# Fitting an antibody Fv to a GIY-YIG nuclease family protein

The starting design is an antibody Fv whose heavy and light loops lie across a helical stretch of a GIY-YIG nuclease family protein from Rhodanobacteraceae. All structures and changes in binding described here come from a computational model, and none is measured.

Target sequence: MDRARRKALIQAYKLAFPPMGIYAIRNLRSGRVLIEQSANTTGALNRQRTQLRLGLHRIRDLQRDWRELGEDAFAFEVLQAQEPRAEPTFDYTAEREALLQSWRERIPPGSKDSYL

Starting design: VH: QVQLQQPGAELVRPGASVKLSCKASGYTFTKNSMNWFKQRPDQGLEWIGRIYPSSGVAHYNQKFKDKAILTVDRSSSTAYMQLSSLTSEDSAVYYCTRNPPGSEDGFGLDYWGQGTSVTVSS VL: DVVMTQTPLSLPVSLGDQASISCRSSQTLGKSWGSKFTHWYLQKPGQSPKLLIYKVSNRASGVPDRFSGSGSGTDFTLKISRVEAEDLGVYFCSQDLPVTVTFGGGTKLEIK

A model of the two together, with the target as the first chain:
Amino acid sequence: MDRARRKALIQAYKLAFPPMGIYAIRNLRSGRVLIEQSANTTGALNRQRTQLRLGLHRIRDLQRDWRELGEDAFAFEVLQAQEPRAEPTFDYTAEREALLQSWRERIPPGSKDSYL
Amino acid sequence: QVQLQQPGAELVRPGASVKLSCKASGYTFTKNSMNWFKQRPDQGLEWIGRIYPSSGVAHYNQKFKDKAILTVDRSSSTAYMQLSSLTSEDSAVYYCTRNPPGSEDGFGLDYWGQGTSVTVSS
Amino acid sequence: DVVMTQTPLSLPVSLGDQASISCRSSQTLGKSWGSKFTHWYLQKPGQSPKLLIYKVSNRASGVPDRFSGSGSGTDFTLKISRVEAEDLGVYFCSQDLPVTVTFGGGTKLEIK
């Protein structure tokens, strides 16, 4: 098996189990954070970063802080990845919503610690 | 006034199951998550798990995954914990306690039940 | 997994003394999360735990101002400026995370 094929198989394996869960964009200077859920956290984080880079992010305070502090002042991270379950009917959406509720109980929208 | 009401004591035999109740009043039951803890006299507080009454979703400490089942009855605003295959190691006080709703007025585990003393005895 | 390590395990005092209790968390979700999720509880003999300090330094309703909390990162401290008889009991620090709640082993505040 050549090196290119091995790389392709490893990449396909990683993509077969994309991280679902809770992700964040965290201002490393203030500690203020945007927390959201996604069935594809990698894709969601990429879209968030692209919107910020283009100056098109919908959250004005986050876009302002990004502009003032620069990209290196922010962490893009998966806070919690959902583990695969043996049950084929496991409701990942319900679990993800409960996890988001738990984060919002601790960092409420509208509070000084949240960009929401 | 927020209250979490638990029965005071349960006496059970080894190998049996018990279902502990936690009746909530004074707040909207479905807006707050509910937690369960185990405390033995010479040990600290062990988190068993948390349930979200709106969905019925529960998360468990891995240590208790095969011991405890968390459920809710939304119509009676009551949380339940079933403990199975009881041994002397399960003799403890069990507490229910809530996280407050997502607001700036409260954080942490702000209200606790009085606890249920479970005694596993032959 | 978060581990909360409290010191000391037992703290004998005379009434009127200052008391200081330390709590250290293991690393978890990120470097700045500890101050958002760290709380203190008091369990008096025969009672359930009661929230004392939330988010490091905020006193819960009805908690006297002789109690103060401080800390950042992984290191947190609870101080009682002048211990009264009603303050005796076991003090716990905790880290209340979305999927996991962890309590320290406790510090028993007792009379010499």
């Amino acid at each position: 098996m050549d090196r290119a094929r091995r790389k392709a198989l490893i990449q396909a394996y990683k993509l077969a189990f994309p991280p679902m869960g809770i992700y964040a964009i965290r201002n490393l200077r203030s500690g203020r954070v945007l927390i959201e859920q996604s069935a594809n956290t990698t894709g969601a984080l990429n879209r968030q970063r692209t919107q910020l880079r283009l100056g098109l992010h919908r959250i004005r305070d986050l876009q302002r802080d990004w502009r003032e502090l620069g990209e290196d002042a922010f962490a893009f991270e998966v806070l919690q990845a959902q583990e695969p379950r043996a049950e084929p009917t496991f409701d990942y959406t319900a679990e993800r919503e409960a996890l988001l509720q738990s984060w919002r109980e601790r960092i409420p929208p509208g509070s000084k610690d949240s960009y929401l | 006034q927020v209250q979490l009401q638990q029965p005071g004591a349960e006496l059970v035999r080894p190998g049996a199951s018990v279902k502990l109740s936690c009746k909530a009043s004074g707040y909207t039951f479905t807006k707050n998550s509910m937690n369960w803890f185990k405390q033995r006299p010479d040990q600290g507080l062990e988190w068993i798990g948390r349930i979200y009454p709106s969905s019925g979703v529960a998360h468990y400490n891995q240590k208790f995954k095969d011991k405890a089942i968390l459920t809710v009855d939304r119509s009676s605003s009551t949380a339940y914990m079933q403990l199975s295959s009881l041994t002397s190691e399960d003799s403890a006080v069990y507490y229910c306690t809530r996280n407050p709703p997502g607001s700036e007025d409260g954080f942490g585990l702000d209200y606790w039940g009085q606890g249920t003393s479970v005694t596993v005895s032959s | 997994d978060v581990v909360m390590t409290q010191t000391p395990l037992s703290l004998p005092v005379s009434l009127g003394d200052q008391a200081s209790i330390s709590c250290r968390s293991s690393q978890t979700l990120g470097k700045s999360w500890g101050s958002k999720f760290t709380h203190w509880y008091l369990q008096k003999p025969g009672q359930s735990p009661k929230l004392l300090i939330y988010k490091v330094s905020n006193r819960a309703s009805g908690v006297p101002d002789r109690f103060s909390g401080s800390g950042s990162g992984t290191d947190f401290t609870l101080k009682i400026s002048r211990v009264e008889a009603e303050d005796l009991g076991v003090y716990f620090c905790s880290q209340d995370l979305p999927v996991t709640v962890t309590f320290g082993g406790g510090t028993k505040l007792e009379i010499k």

Numbering runs sequentially along each chain and follows no antibody convention. Heavy CDR-H1 and CDR-H2 meet the target helix between A94 and E105, while CDR-H3 and the light loops surround target R106. Light W33 lies on a largely hydrophobic patch of target R26, V33, L79, W103 and I107, and light K36 and K55 pair with target D113. Each variant is compared with the baseline, the best design so far.

## 1. Light F37V

For light F37V, the predicted call is much worse. In the baseline, this CDR-L1 phenylalanine rests against target W103 and R106, whereas the variant has no reliable pose. Valine is hydrophobic too, but probably too short to fill the ring's place.

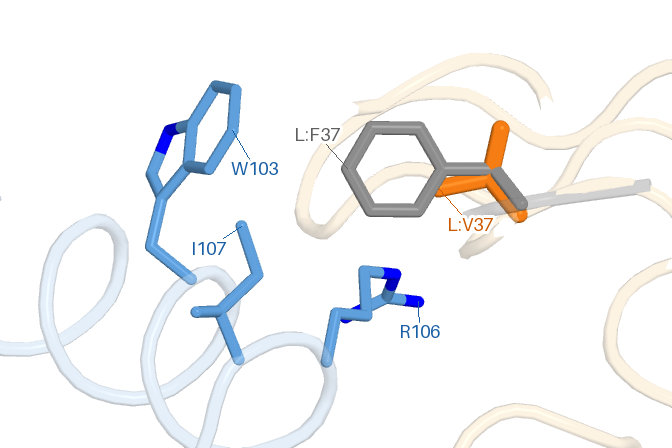
Light F37V is laid onto the earlier pose beside target W103, R106 and I107, with the old side chain gray, the new one orange and the target blue. The close-ups each come from a single predicted structure, whose polar contacts are dashed; the text goes by what most predictions agree on, which may be fewer bonds.

## 2. Light K36P

The light K36P variant is predicted to bind far less strongly than the baseline. The CDR-L1 lysine lies along target I107 and forms a salt bridge with D113. With proline, the model cannot place the binder confidently. Proline removes the charge and restricts the backbone, and either could be responsible.

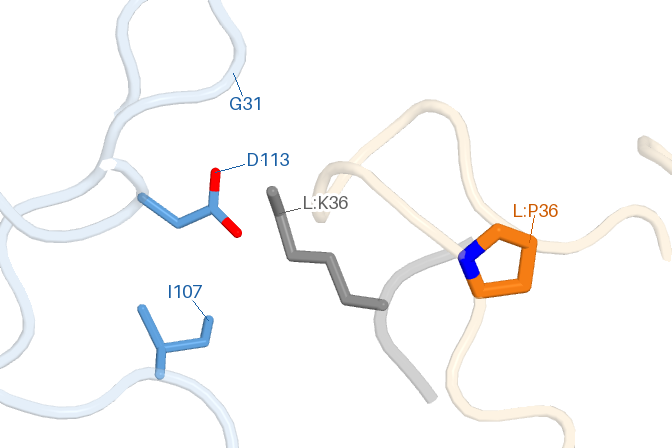
Light K36P is shown with target G31, I107 and D113.

## 3. Light L97S

Once light L97S is made, the binder is expected to grip the target much more loosely. The leucine only grazes target R106, yet the variant has no dependable pose. So small a contact hardly explains the loss. Leucine may instead support CDR-L3, where its neighbors light D96 and P98 both engage the target.

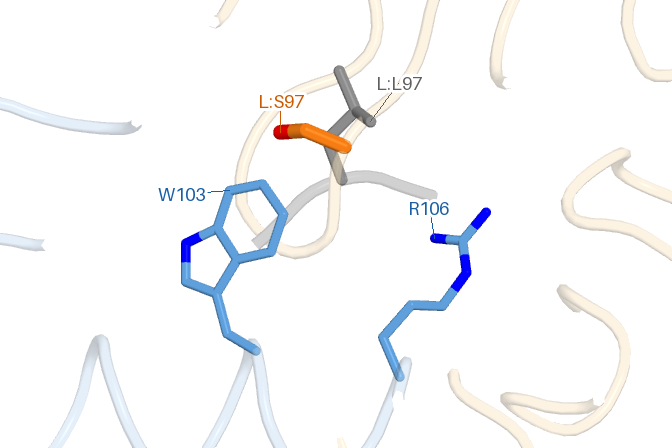
Light L97S is shown with target W103 and R106.

## 4. Heavy E104I

There is reason to expect that heavy E104I makes binding far weaker. This CDR-H3 glutamate touches target S111 without forming a salt bridge, and with isoleucine no convincing pose emerges. A branched, hydrophobic side chain may suit the loop's shape or its exposure to water poorly.

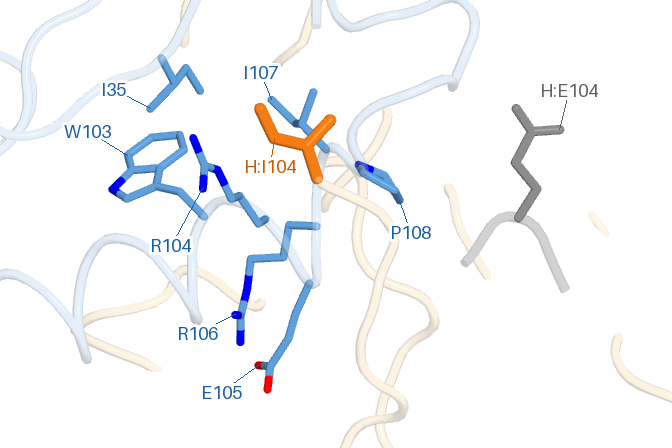
Heavy E104I is laid onto the earlier pose near target I35 and W103 through P108.

## 5. Light F37W

Light F37W is a predicted setback. Tryptophan keeps the contact with target R106 but loses the one with W103, and the pose shifts. Heavy S33 gives up its hydrogen bonds to target E105, and heavy Y52 leaves A98 for E105. New hydrogen bonds, from heavy S54 to target E105 and heavy H59 to target S102, evidently do not compensate. Since valine also fares badly, the site seems to favor a ring of phenylalanine's size.

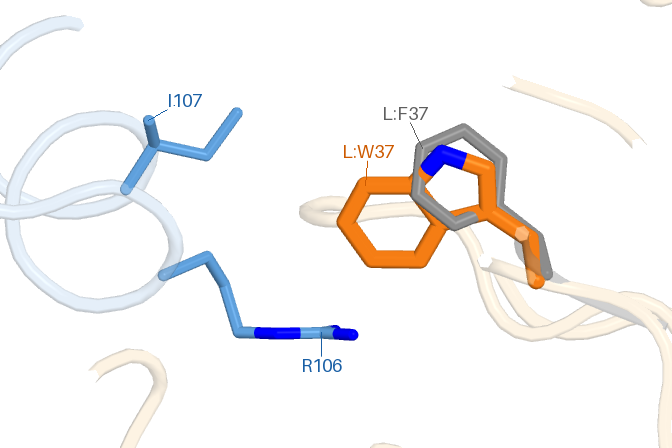
Light F37W is shown with target R106 and I107, the old binder laid onto the new pose.

## 6. Light P98Q

The computed effect of light P98Q on binding is strongly detrimental. This CDR-L3 proline nestles against target S102, W103 and R106, with a backbone hydrogen bond to S102. Glutamine leaves the pose uncertain, plausibly because it supplies neither the compact ring nor the backbone rigidity.

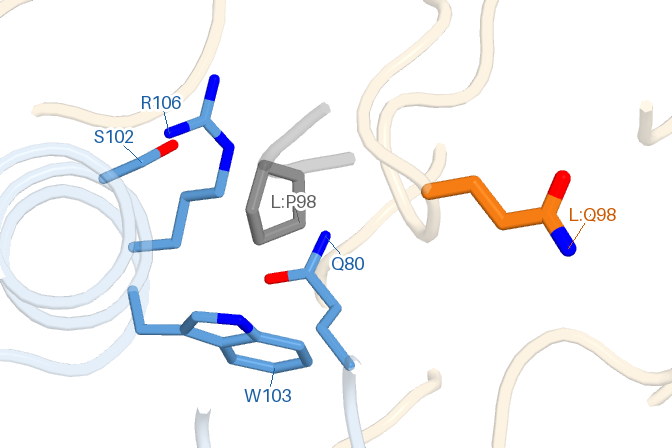
Light P98Q is laid onto the earlier pose beside target Q80, S102, W103 and R106.

## 7. Light L29S

For light L29S, the model's call is worse. Neither side chain touches the target consistently, but the pose shifts: heavy S33 loses its hydrogen bonds to target E105, and heavy Y52 comes away from A98. The effect appears indirect, perhaps because leucine helps anchor CDR-L1.

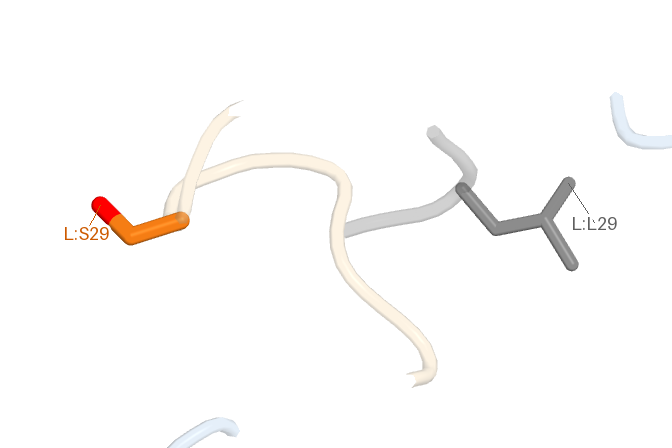
Light L29S is shown with the old binder laid onto the new pose and no target residue near enough to draw.

## 8. Heavy E104V

The heavy E104V variant binds less strongly than the baseline in the prediction. It adopts a different pose, in which valine meets target R26, V33, I35 and I107 instead of S111. Much of that patch belongs to light W33 in the baseline. As with isoleucine, a branched hydrophobic residue here seems to unsettle the original arrangement.

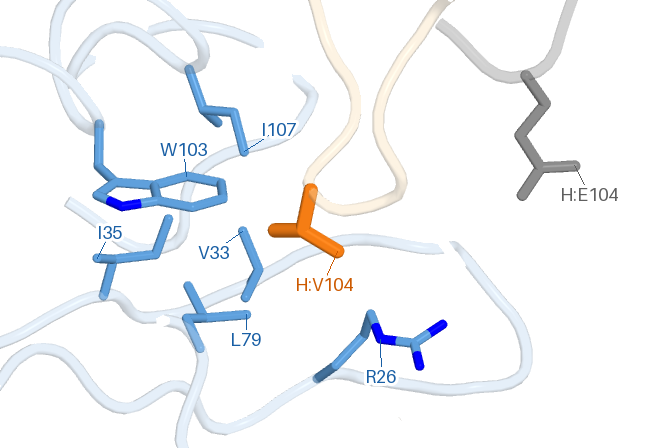
Heavy E104V is shown with target R26, V33, I35, L79, W103 and I107, the old binder laid onto the new pose.

## 9. Heavy Y52S

With heavy Y52S, the modelled grip on the target loosens. The CDR-H2 tyrosine covers target A98 and S102 and hydrogen-bonds to S102, whereas serine merely brushes Q101 and E105. Serine retains a hydroxyl but apparently lacks the reach and surface to use this face of the helix.

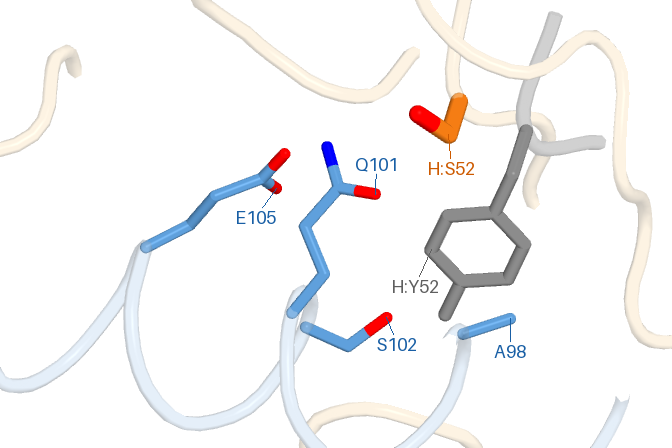
Heavy Y52S is shown with target A98, Q101, S102 and E105.

## 10. Heavy F107V

Heavy F107V is expected to make binding much weaker. The CDR-H3 phenylalanine lies against target R106 and P108, and the valine variant cannot be positioned with confidence. An aromatic face suits both arginine and proline, and valine probably covers too little of either.

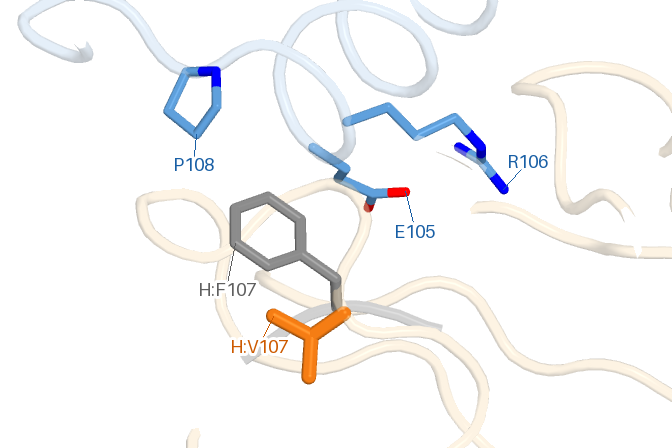
Heavy F107V is laid onto the earlier pose beside target E105, R106 and P108.

## 11. Heavy S33R

Heavy S33R is likely a large setback, according to the model. This CDR-H1 serine hydrogen-bonds to target E105, with backbone bonding as well. Arginine might seem a natural partner for glutamate, but it yields no trustworthy pose. The close approach may leave no room for a long side chain.

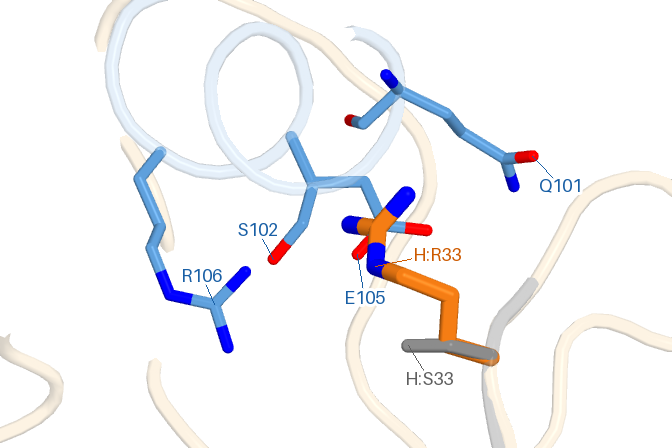
Heavy S33R is laid onto the earlier pose beside target Q101, S102, E105 and R106.

## 12. Heavy Y52M

The predicted effect of heavy Y52M is markedly detrimental. Methionine contacts target Q101 and E105 in place of A98 and S102, and the hydrogen bond disappears. Heavy V57 also loses target A94 and E95, and light K36 loses I107, although light W33 gains a hydrogen bond to target E77 and light V99 reaches target L99. Together with serine, this suggests that neither a hydroxyl nor bulk alone substitutes for a polar ring.

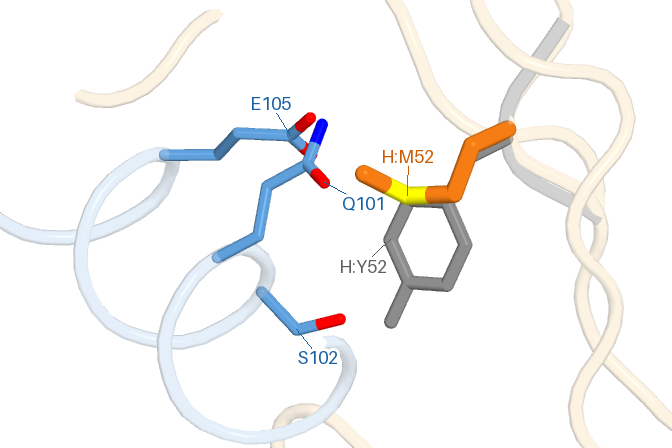
Heavy Y52M is shown with target Q101, S102 and E105, the old binder laid onto the new pose.

## 13. Light D96Q

For light D96Q, the computed call is far worse. The CDR-L3 aspartate holds target R106 through a salt bridge and a backbone hydrogen bond, and the variant has no settled pose. Glutamine is neutral and longer, so it probably fails to match the arginine in charge or spacing.

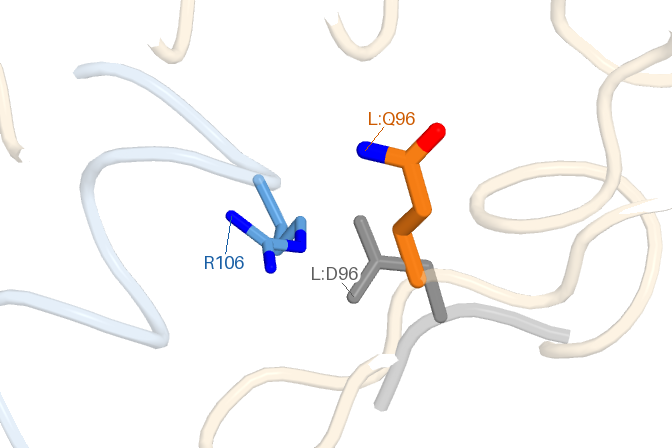
Light D96Q is shown with target R106.

## 14. Heavy Y52H

The heavy Y52H variant is predicted to bind more strongly than the baseline. Histidine keeps tyrosine's packing against target A98 and S102 and its hydrogen bond to S102. It adds packing on Q101 and hydrogen bonds to Q101 and the A98 backbone. A compact ring with polar nitrogens seems to combine the shape and bonding that serine and methionine cannot offer. This variant becomes the baseline.

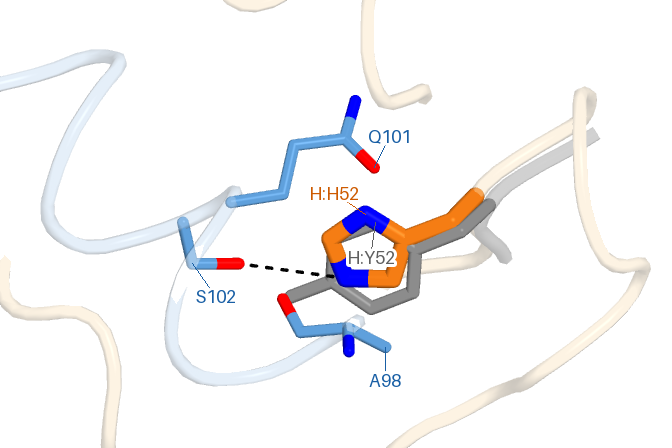
Heavy Y52H is shown with target A98, Q101 and S102.

## 15. Light V99E

Once light V99E is added, the binder is expected to grip more tightly than the baseline carrying heavy Y52H alone. Valine and glutamate both rest against target Q80 at this CDR-L3 position, so the contacts do not explain the gain. Glutamate may simply suit a polar neighbor better. The replacement is kept.

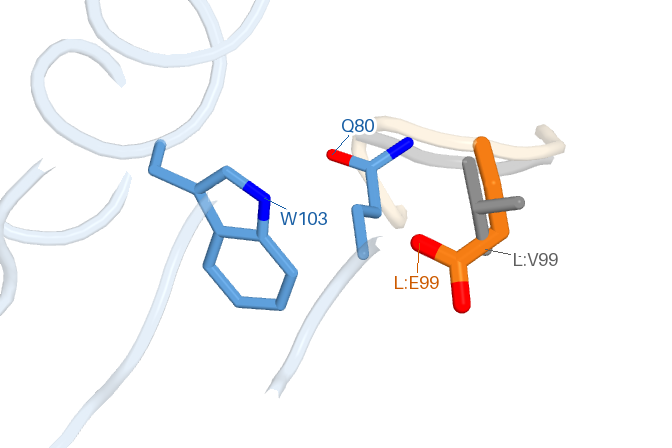
Light V99E is shown with target Q80 and W103.

## The final design

The best design carries heavy Y52H + light V99E and is predicted to bind far better than the start, with a confidently modelled interface. Here heavy H52 packs against target A98 and Q101 and hydrogen-bonds to Q101, but its bonds to S102 and the A98 backbone are no longer seen.

Final design: VH: QVQLQQPGAELVRPGASVKLSCKASGYTFTKNSMNWFKQRPDQGLEWIGRIHPSSGVAHYNQKFKDKAILTVDRSSSTAYMQLSSLTSEDSAVYYCTRNPPGSEDGFGLDYWGQGTSVTVSS VL: DVVMTQTPLSLPVSLGDQASISCRSSQTLGKSWGSKFTHWYLQKPGQSPKLLIYKVSNRASGVPDRFSGSGSGTDFTLKISRVEAEDLGVYFCSQDLPETVTFGGGTKLEIK

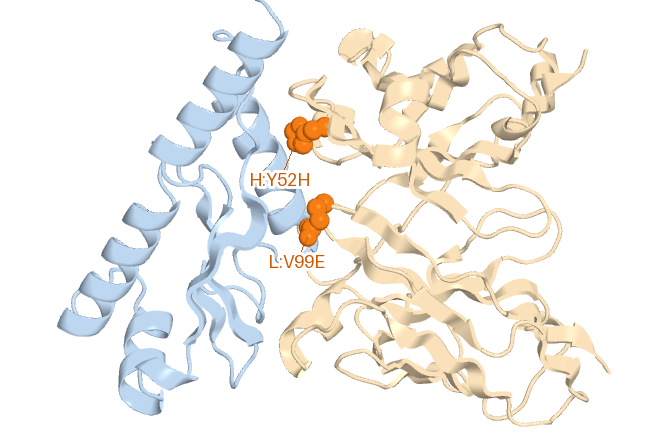
The final complex shows the target in pale blue, the binder in pale orange and the changed side chains as orange spheres.

## What the target wants

The predictions favor enclosing target R106 with an aspartate at light 96, a proline at light 98 and phenylalanines at light 37 and heavy 107. Along the same helix, they favor a small serine at heavy 33 facing E105 and a polar ring at heavy 52, with histidine the best residue tried. Lysine is preferred to proline at light 36, opposite target D113, and glutamate to valine at light 99, beside target Q80. Light W33 and K55 keep their contacts in the final design but are untested by replacement.

The predictions argue against shrinking either phenylalanine, enlarging light 37, neutralizing light 96, crowding heavy 33 or putting branched hydrophobic residues at heavy 104. They also favor keeping light L29 and L97, which may support their loops despite making little or no contact with the target.